Q: The target is the symmetrical bis(5'-nucleosyl)-tetraphosphatase from Enterococcus: MYKPVTPILTNDLVKDVQVYLGKEFKPVATHSEEVAECAAMLAVRFNANEEIARQAGLLHDISVIVPNKEKIQLAEQLGISICEEERQIPMLSHQKLSRYMAKELFQIADDSVLSAIECHTTLKGQASQMNHIIFLADKIKWDQGGEPPYLTELLAALDCSLEVASLVYIKYLLAHDILVVHPWLKEAQLVLTERLAYLE

The starting binder is a nanobody, numbered sequentially: QVQLQESGGGLVQPGGSLRLSCIASGRIYSNYTIGWFRQVPGKERTFVSGIRLITDSTYYVNSVKGRFTISRDRAKNTVYLQMNSLKPEDTAVYYCAAFSSSDLYGYWGQGTQVTVSS

Predicted starting complex, target first:
């Protein structure tokens, strides 16, 4: 049975995450720091809590230490719901496992942080402002190197709102090169399309 | 940007074997998974197997465990899918993809046809 290592916690979350991920996952730690800073800047811009955004960004990929072949079994042992798309591509369960690890291992009590981590890859139908901020920061500071192909359109849409930017990204993804249509992503697409239809 | 080229598809009888190759070029980041998906006409592409480049850890969907083996040659930036004990149900276009944990966006090859027929 796989069991994630318990982190050594200090009053410096950035260093705690760096130590926890270690040398093997240093690129993920760097990505998480970039997402945290981008999320903090978006939070300031949209009058949201900067520190909640930083914490969610720092922890959003913490479950990378769980091997993909162990993710589904671990999630089920922990009572975490897993959909068929996540069974087929266990990597997609990382957002739910990262929420669990943030709460139980990193002792995060704030539901706004945890909620944003849980849907940071896929968003969801009933998304909060902080959910959008972390979702978008993760797409802006993506972990694939170079400039994301959707970046210019996404940044332009941010001049309108977080919701418009999220929908622009989702539409781009559905029209290009998506790995799988996760049910939460589909729900987000439908809800945002309905909510934004009267603006165009 | 990473670019992917598949090869090795073809026609084979049930019980036979094929080895697919996926050559990766361009920017290859250590946080990628390179994997295989397959698509039957009229249906969505479905995941088959993947290898995470950071750890070389592998994953297989249940329907191919024990029959398919994913591996890679680091020097050639090539990922292989050895397909043994092939069944008619394995007939599909096989796509190589590169993707990370942070996004549902993937880079795709052009696909290679695998046909298992007597």

A: All structures and binding outcomes here are computed predictions, not measurements.

Q: The first variant changes binder serine 102 to tyrosine. This CDR3 serine hydrogen-bonds to the target's Asp61 and Asp143 and, through its backbone, Lys139. Is that a predicted gain or loss?

A: Seemingly a large loss. No reliable binding pose emerges, perhaps because the ring cannot fit this polar site.

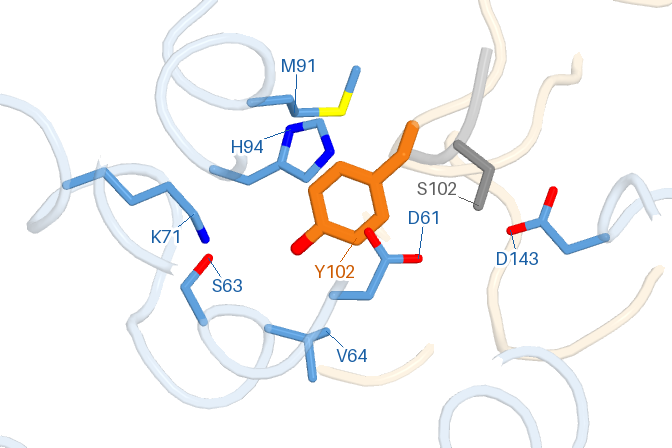
Serine 102 to tyrosine near Asp61, His94 and Asp143, with old side chains gray, new ones orange and target residues blue. In every panel, a dashed line is a polar contact in that particular model; some don't hold up in repeat predictions, and the text doesn't count them.

Q: Next come serine 102 to threonine and glycine 106 to histidine. The glycine's backbone bonds to that of target Asp177. Improvement or regression?

A: A large predicted regression, again without a trustworthy pose. Both edits add bulk to CDR3, and either could be responsible.

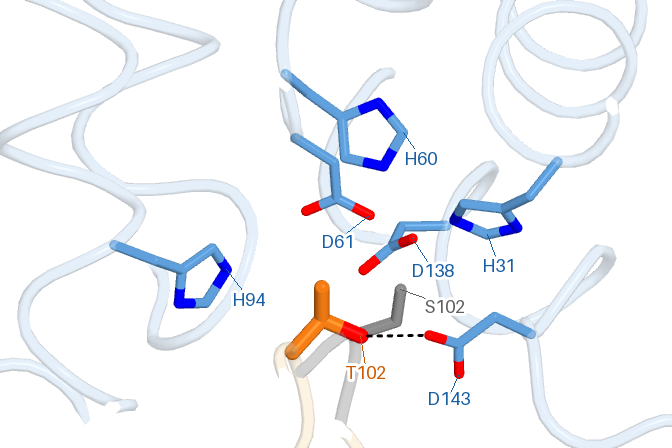
Serine 102 to threonine near target His31, Asp61 and Asp143.

Q: In CDR2, arginine 52 only grazes target Val64. Would arginine 52 to leucine be a step backward?

A: No, a large predicted step forward, and this becomes the incumbent, the best design so far. Leucine makes no consistent contact, but binder Ser101 gains contacts with target His94 and Thr121, and binder Tyr59 with Asn68. Removing a long, charged side chain may let its neighbors settle.

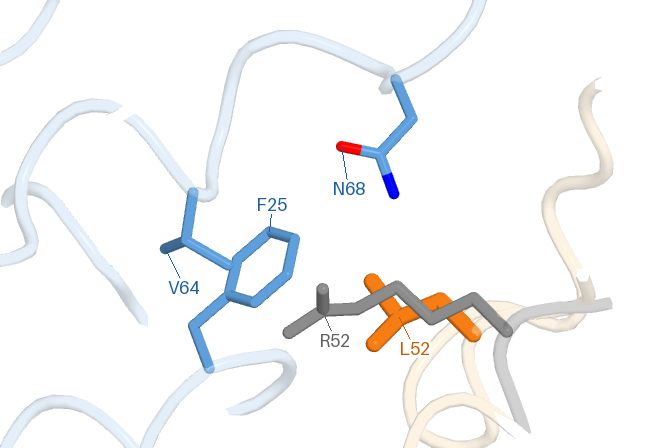
Arginine 52 to leucine near target Phe25, Val64 and Asn68.

Q: CDR3's Tyr105 rests against target Pro149, Tyr172 and Leu173. Does tyrosine 105 to phenylalanine leave binding better or worse?

A: Neither; predicted binding is about equal, so the incumbent stays. The ring keeps Pro149 and Leu173 and trades Tyr172 for Trp142, suggesting the hydroxyl is dispensable.

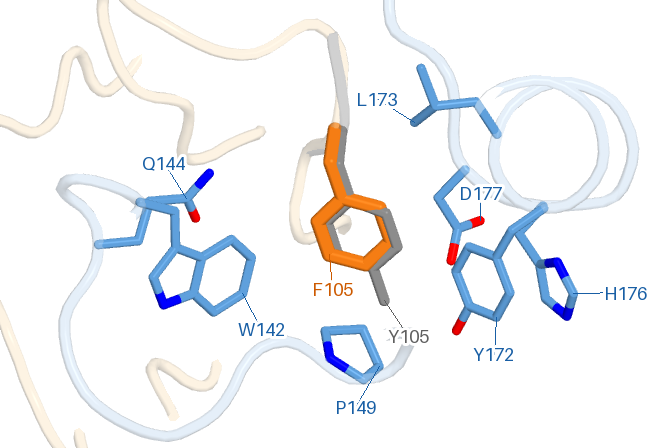
Tyrosine 105 to phenylalanine near target Trp142, Pro149 and Leu173.

Q: Take threonine 55 to serine with serine 100 to tyrosine. In CDR2, Thr55 touches target Glu24 and Phe25; in CDR3, Ser100 bonds to Asp143 and touches Gln144. Might this bind more poorly?

A: Yes, much poorer binding is expected. Ser55 keeps only Phe25. Tyr100 bonds to target His31 instead of Asp143, while binder Ser102 loses its His31 bond. The ring may crowd the loop, though the edits aren't separated.

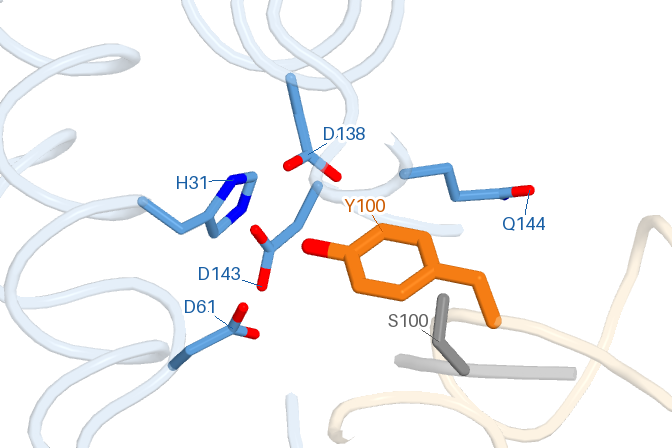
Serine 100 to tyrosine near target His31, Asp143 and Gln144.

Q: What about serine 100 to arginine alone, replacing that same Asp143 partner: gain or loss?

A: A predicted loss. Arginine forms salt bridges with target Asp138 and Asp143 and bonds to His31, but binder Ser101 and Ser102 lose their bonds to Thr121 and His31. Matching charge apparently doesn't repay disturbing the neighbors.

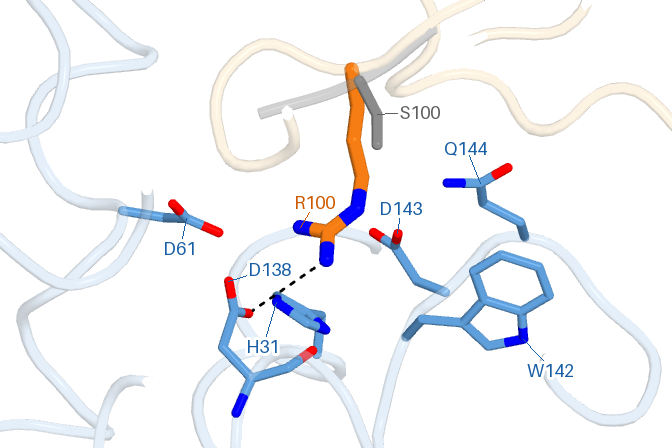
Serine 100 to arginine near target His31, Asp138 and Asp143.

Q: Now serine 100 to tyrosine comes with glycine 106 to alanine, at the Asp143 and Asp177 contacts. Improvement or regression?

A: A predicted regression. Tyr100 bonds to target Asp61 and Asp143, while Ala106 touches Leu179 but lacks the Asp177 bond. Either edit may hurt, though every bulky replacement at 100 coincides with the same lost bonds at 101 and 102.

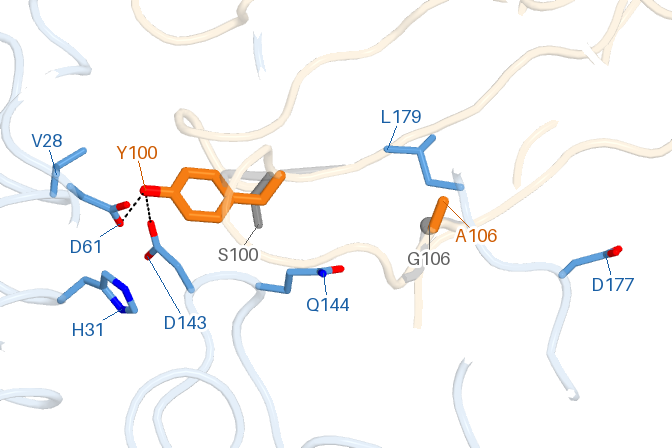
Serine 100 to tyrosine and glycine 106 to alanine near target Asp61, Asp143, Asp177 and Leu179.

Q: CDR1's Ser30 just brushes target Pro27. Would serine 30 to tryptophan be a step backward?

A: Yes, predicted binding worsens. Tryptophan lies against Pro27 and Val28, but binder Ile54 loses Glu24 and Ser102 loses Asp138. The large ring may nudge the binder out of position.

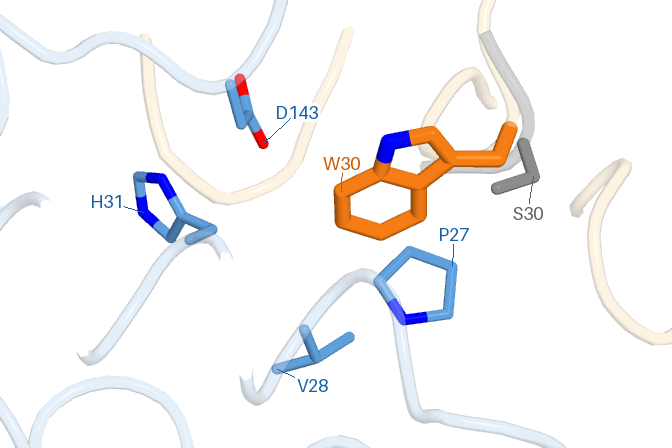
Serine 30 to tryptophan near target Pro27 and Val28.

Q: Consider serine 102 to proline with tyrosine 105 to glycine. Ser102 bonds to target His31, Asp138, Lys139 and Asp143; Tyr105 covers Pro149, Tyr172 and Leu173. Better or worse?

A: Far worse in the prediction, with no dependable pose. Proline has neither a hydroxyl nor a backbone NH, and glycine has no ring to pack; either could explain it.

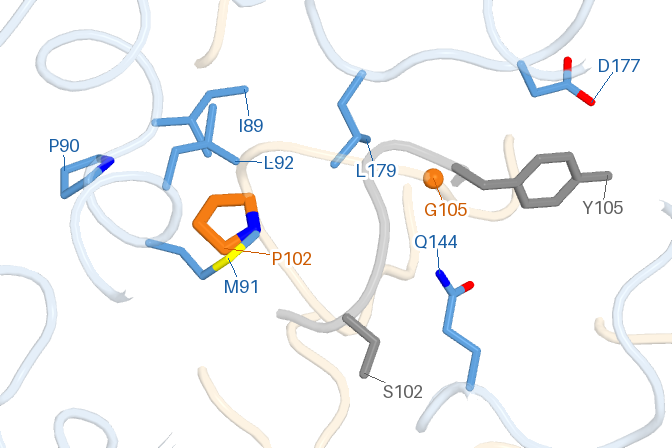
Serine 102 to proline and tyrosine 105 to glycine, overlaid on the earlier pose, with target Met91, Gln144 and Leu179.

Q: CDR3's Phe99 sits against target Met91 and Leu179. Might phenylalanine 99 to valine bind more poorly?

A: Yes, far poorer binding is expected, and the pose becomes uncertain. Valine is probably too short to span these hydrophobic residues.

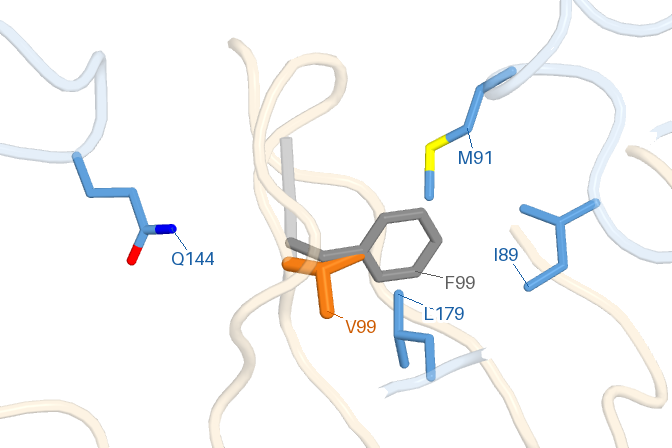
Phenylalanine 99 to valine near target Met91 and Leu179.

Q: Binder Ser101 bonds to target Asp61, touches Met91 and His94, and makes backbone bonds to His94 and Thr121. Is serine 101 to arginine a gain or a loss?

A: A predicted gain, making this the incumbent. Arginine forms a salt bridge with Asp61, lies along Val64, Met91 and His94, and bonds to Asp143 through its backbone. This position seems to have room for a long chain ending in positive charge.

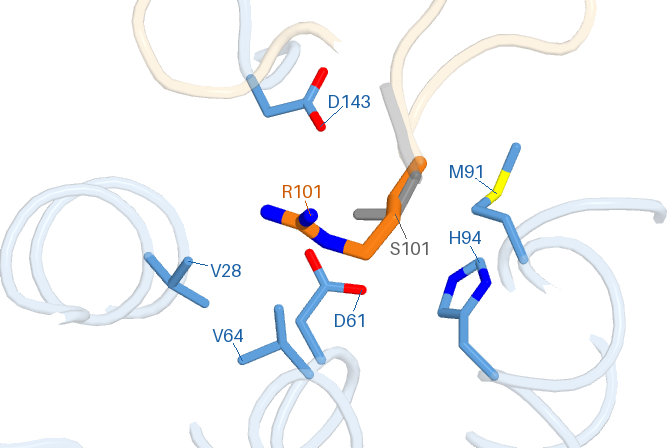
Serine 101 to arginine near target Asp61, Val64, Met91 and His94.

Q: Then come tyrosine 29 to phenylalanine, where CDR1 touches target Gln144 and Gly145, and arginine 101 to proline, at that salt bridge. Improvement or regression?

A: A predicted regression. Phe29 keeps both contacts, whereas Pro101 stays by Met91 and His94 but loses Asp61. Proline is the likelier cause, though it isn't tested alone.

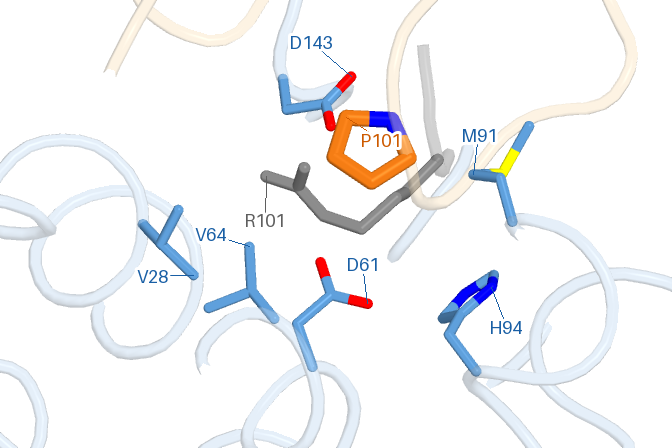
Arginine 101 to proline near target Asp61, Met91 and His94.

Q: Binder Ser102 still bonds to His31, Asp138, Lys139 and Asp143. Would serine 102 to lysine be a step backward?

A: Yes, predicted binding worsens greatly. Lysine makes salt bridges with target Asp61 and Asp138, but the serine's hydrogen bonds vanish and CDR2 loses contacts with Glu24 and Phe25. Fit seems to outweigh charge here.

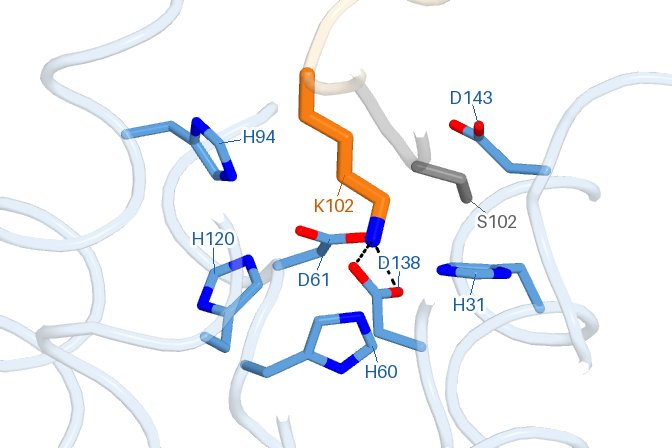
Serine 102 to lysine, with the old binder overlaid on the new pose, near target His31, Asp61 and Asp138.

Q: Next are isoleucine 54 to leucine and aspartate 103 to threonine. CDR2's Ile54 touches target Glu24 and Phe25; CDR3's Asp103 bonds to Tyr169. Better or worse?

A: Better, as predicted, and both edits enter the incumbent. Leu54 meets Phe25 and Pro27, Thr103 keeps Tyr169 and adds Trp142, and binder Arg101 gains a salt bridge with Asp143. Dropping a negative charge near an acidic site may help, but neither edit can be credited alone.

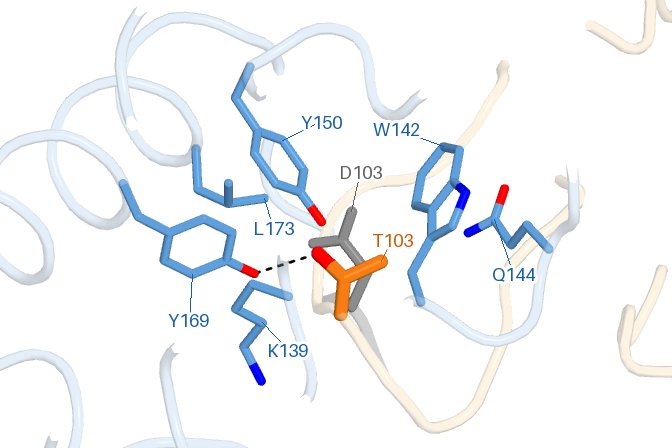
Aspartate 103 to threonine near target Trp142, Tyr150 and Tyr169.

Q: CDR2's Thr58 hardly reaches target Lys69. Might threonine 58 to glutamate bind more poorly?

A: No; expected binding is similar, and the incumbent stays. Glutamate remains at the fringe, apparently too distant for a salt bridge.

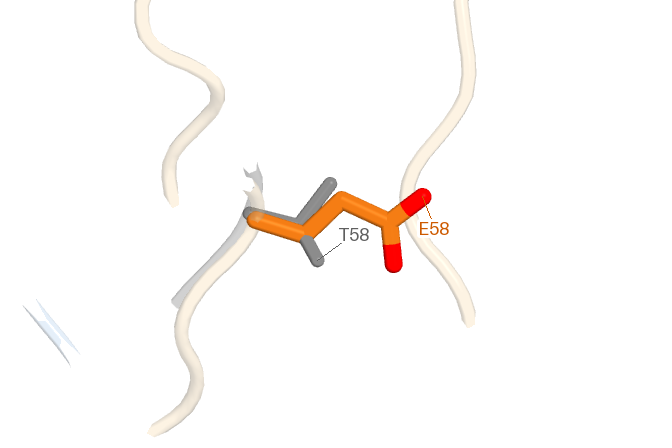
Threonine 58 to glutamate, with no target residue close enough to show.

Q: Is tyrosine 29 to threonine, removing the ring against target Gln144 and Gly145, a gain or a loss?

A: A predicted wash, so tyrosine stays. Threonine only skims that loop, while binder Tyr32 gains a bond to Gln144. The ring seems inessential.

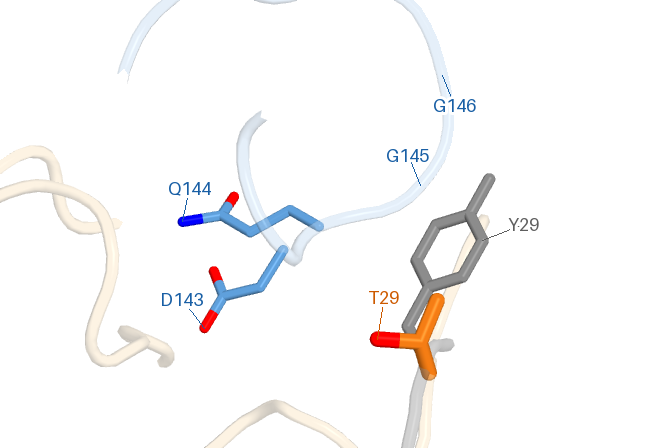
Tyrosine 29 to threonine near target Asp143, Gln144 and Gly145.

Q: Binder Tyr105 now touches Pro149, Tyr172, Leu173 and His176. Is tyrosine 105 to phenylalanine an improvement or a regression on this incumbent?

A: Neither; it is predicted to be on par and isn't kept. The ring trades target His176 for Tyr150, and binder Thr103 shifts from Trp142 and Tyr169 to Tyr150. Either aromatic side chain seems adequate.

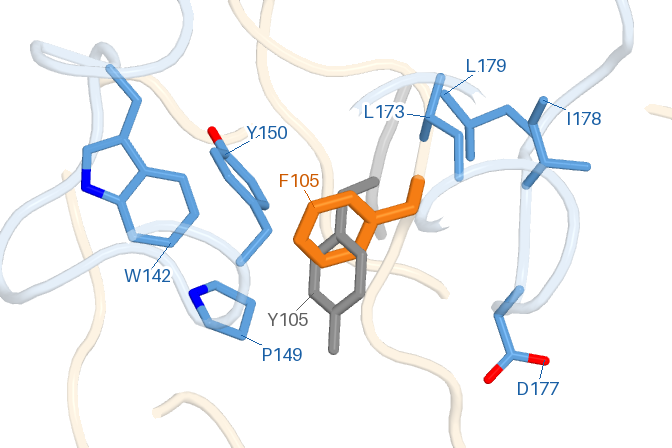
Tyrosine 105 to phenylalanine near target Pro149, Tyr150 and Leu173.

Q: Which design is best overall?

A: The one carrying arginine 52 to leucine, isoleucine 54 to leucine, serine 101 to arginine and aspartate 103 to threonine, predicted to bind far better than the start: QVQLQESGGGLVQPGGSLRLSCIASGRIYSNYTIGWFRQVPGKERTFVSGILLLTDSTYYVNSVKGRFTISRDRAKNTVYLQMNSLKPEDTAVYYCAAFSRSTLYGYWGQGTQVTVSS

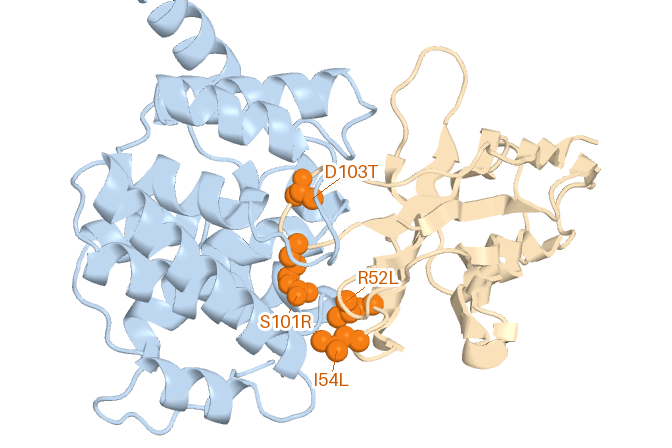
The final complex, with the target pale blue, the binder pale orange and changed side chains as orange spheres.

Q: What does this target want from a binder?

A: The predictions favor a CDR3 fitted closely to an acidic site with hydrophobic borders. Small serines at binder positions 100 and 102 supply hydrogen bonds around target Asp143, and arginine at 101 pairs with Asp61 and Asp143. Phe99 covers Met91 and Leu179, an aromatic at 105 covers Pro149 and Leu173, and Leu104 bonds backbone to backbone with Leu179.

Around that core, binder Phe37, Phe47 and Tyr59 meet the target's Ile89 and Pro90 region. Leucine is favored over arginine at 52, and Leu54 with Thr103 is favored as a pair. Positions 29 and 58 tolerate the edits tried.

The predictions argue against bulk at 30, 100 or 102, even with complementary charge, and against shrinking Phe99. Proline at 101 or 102 and replacements for Gly106 also look risky, though they appear only in combinations.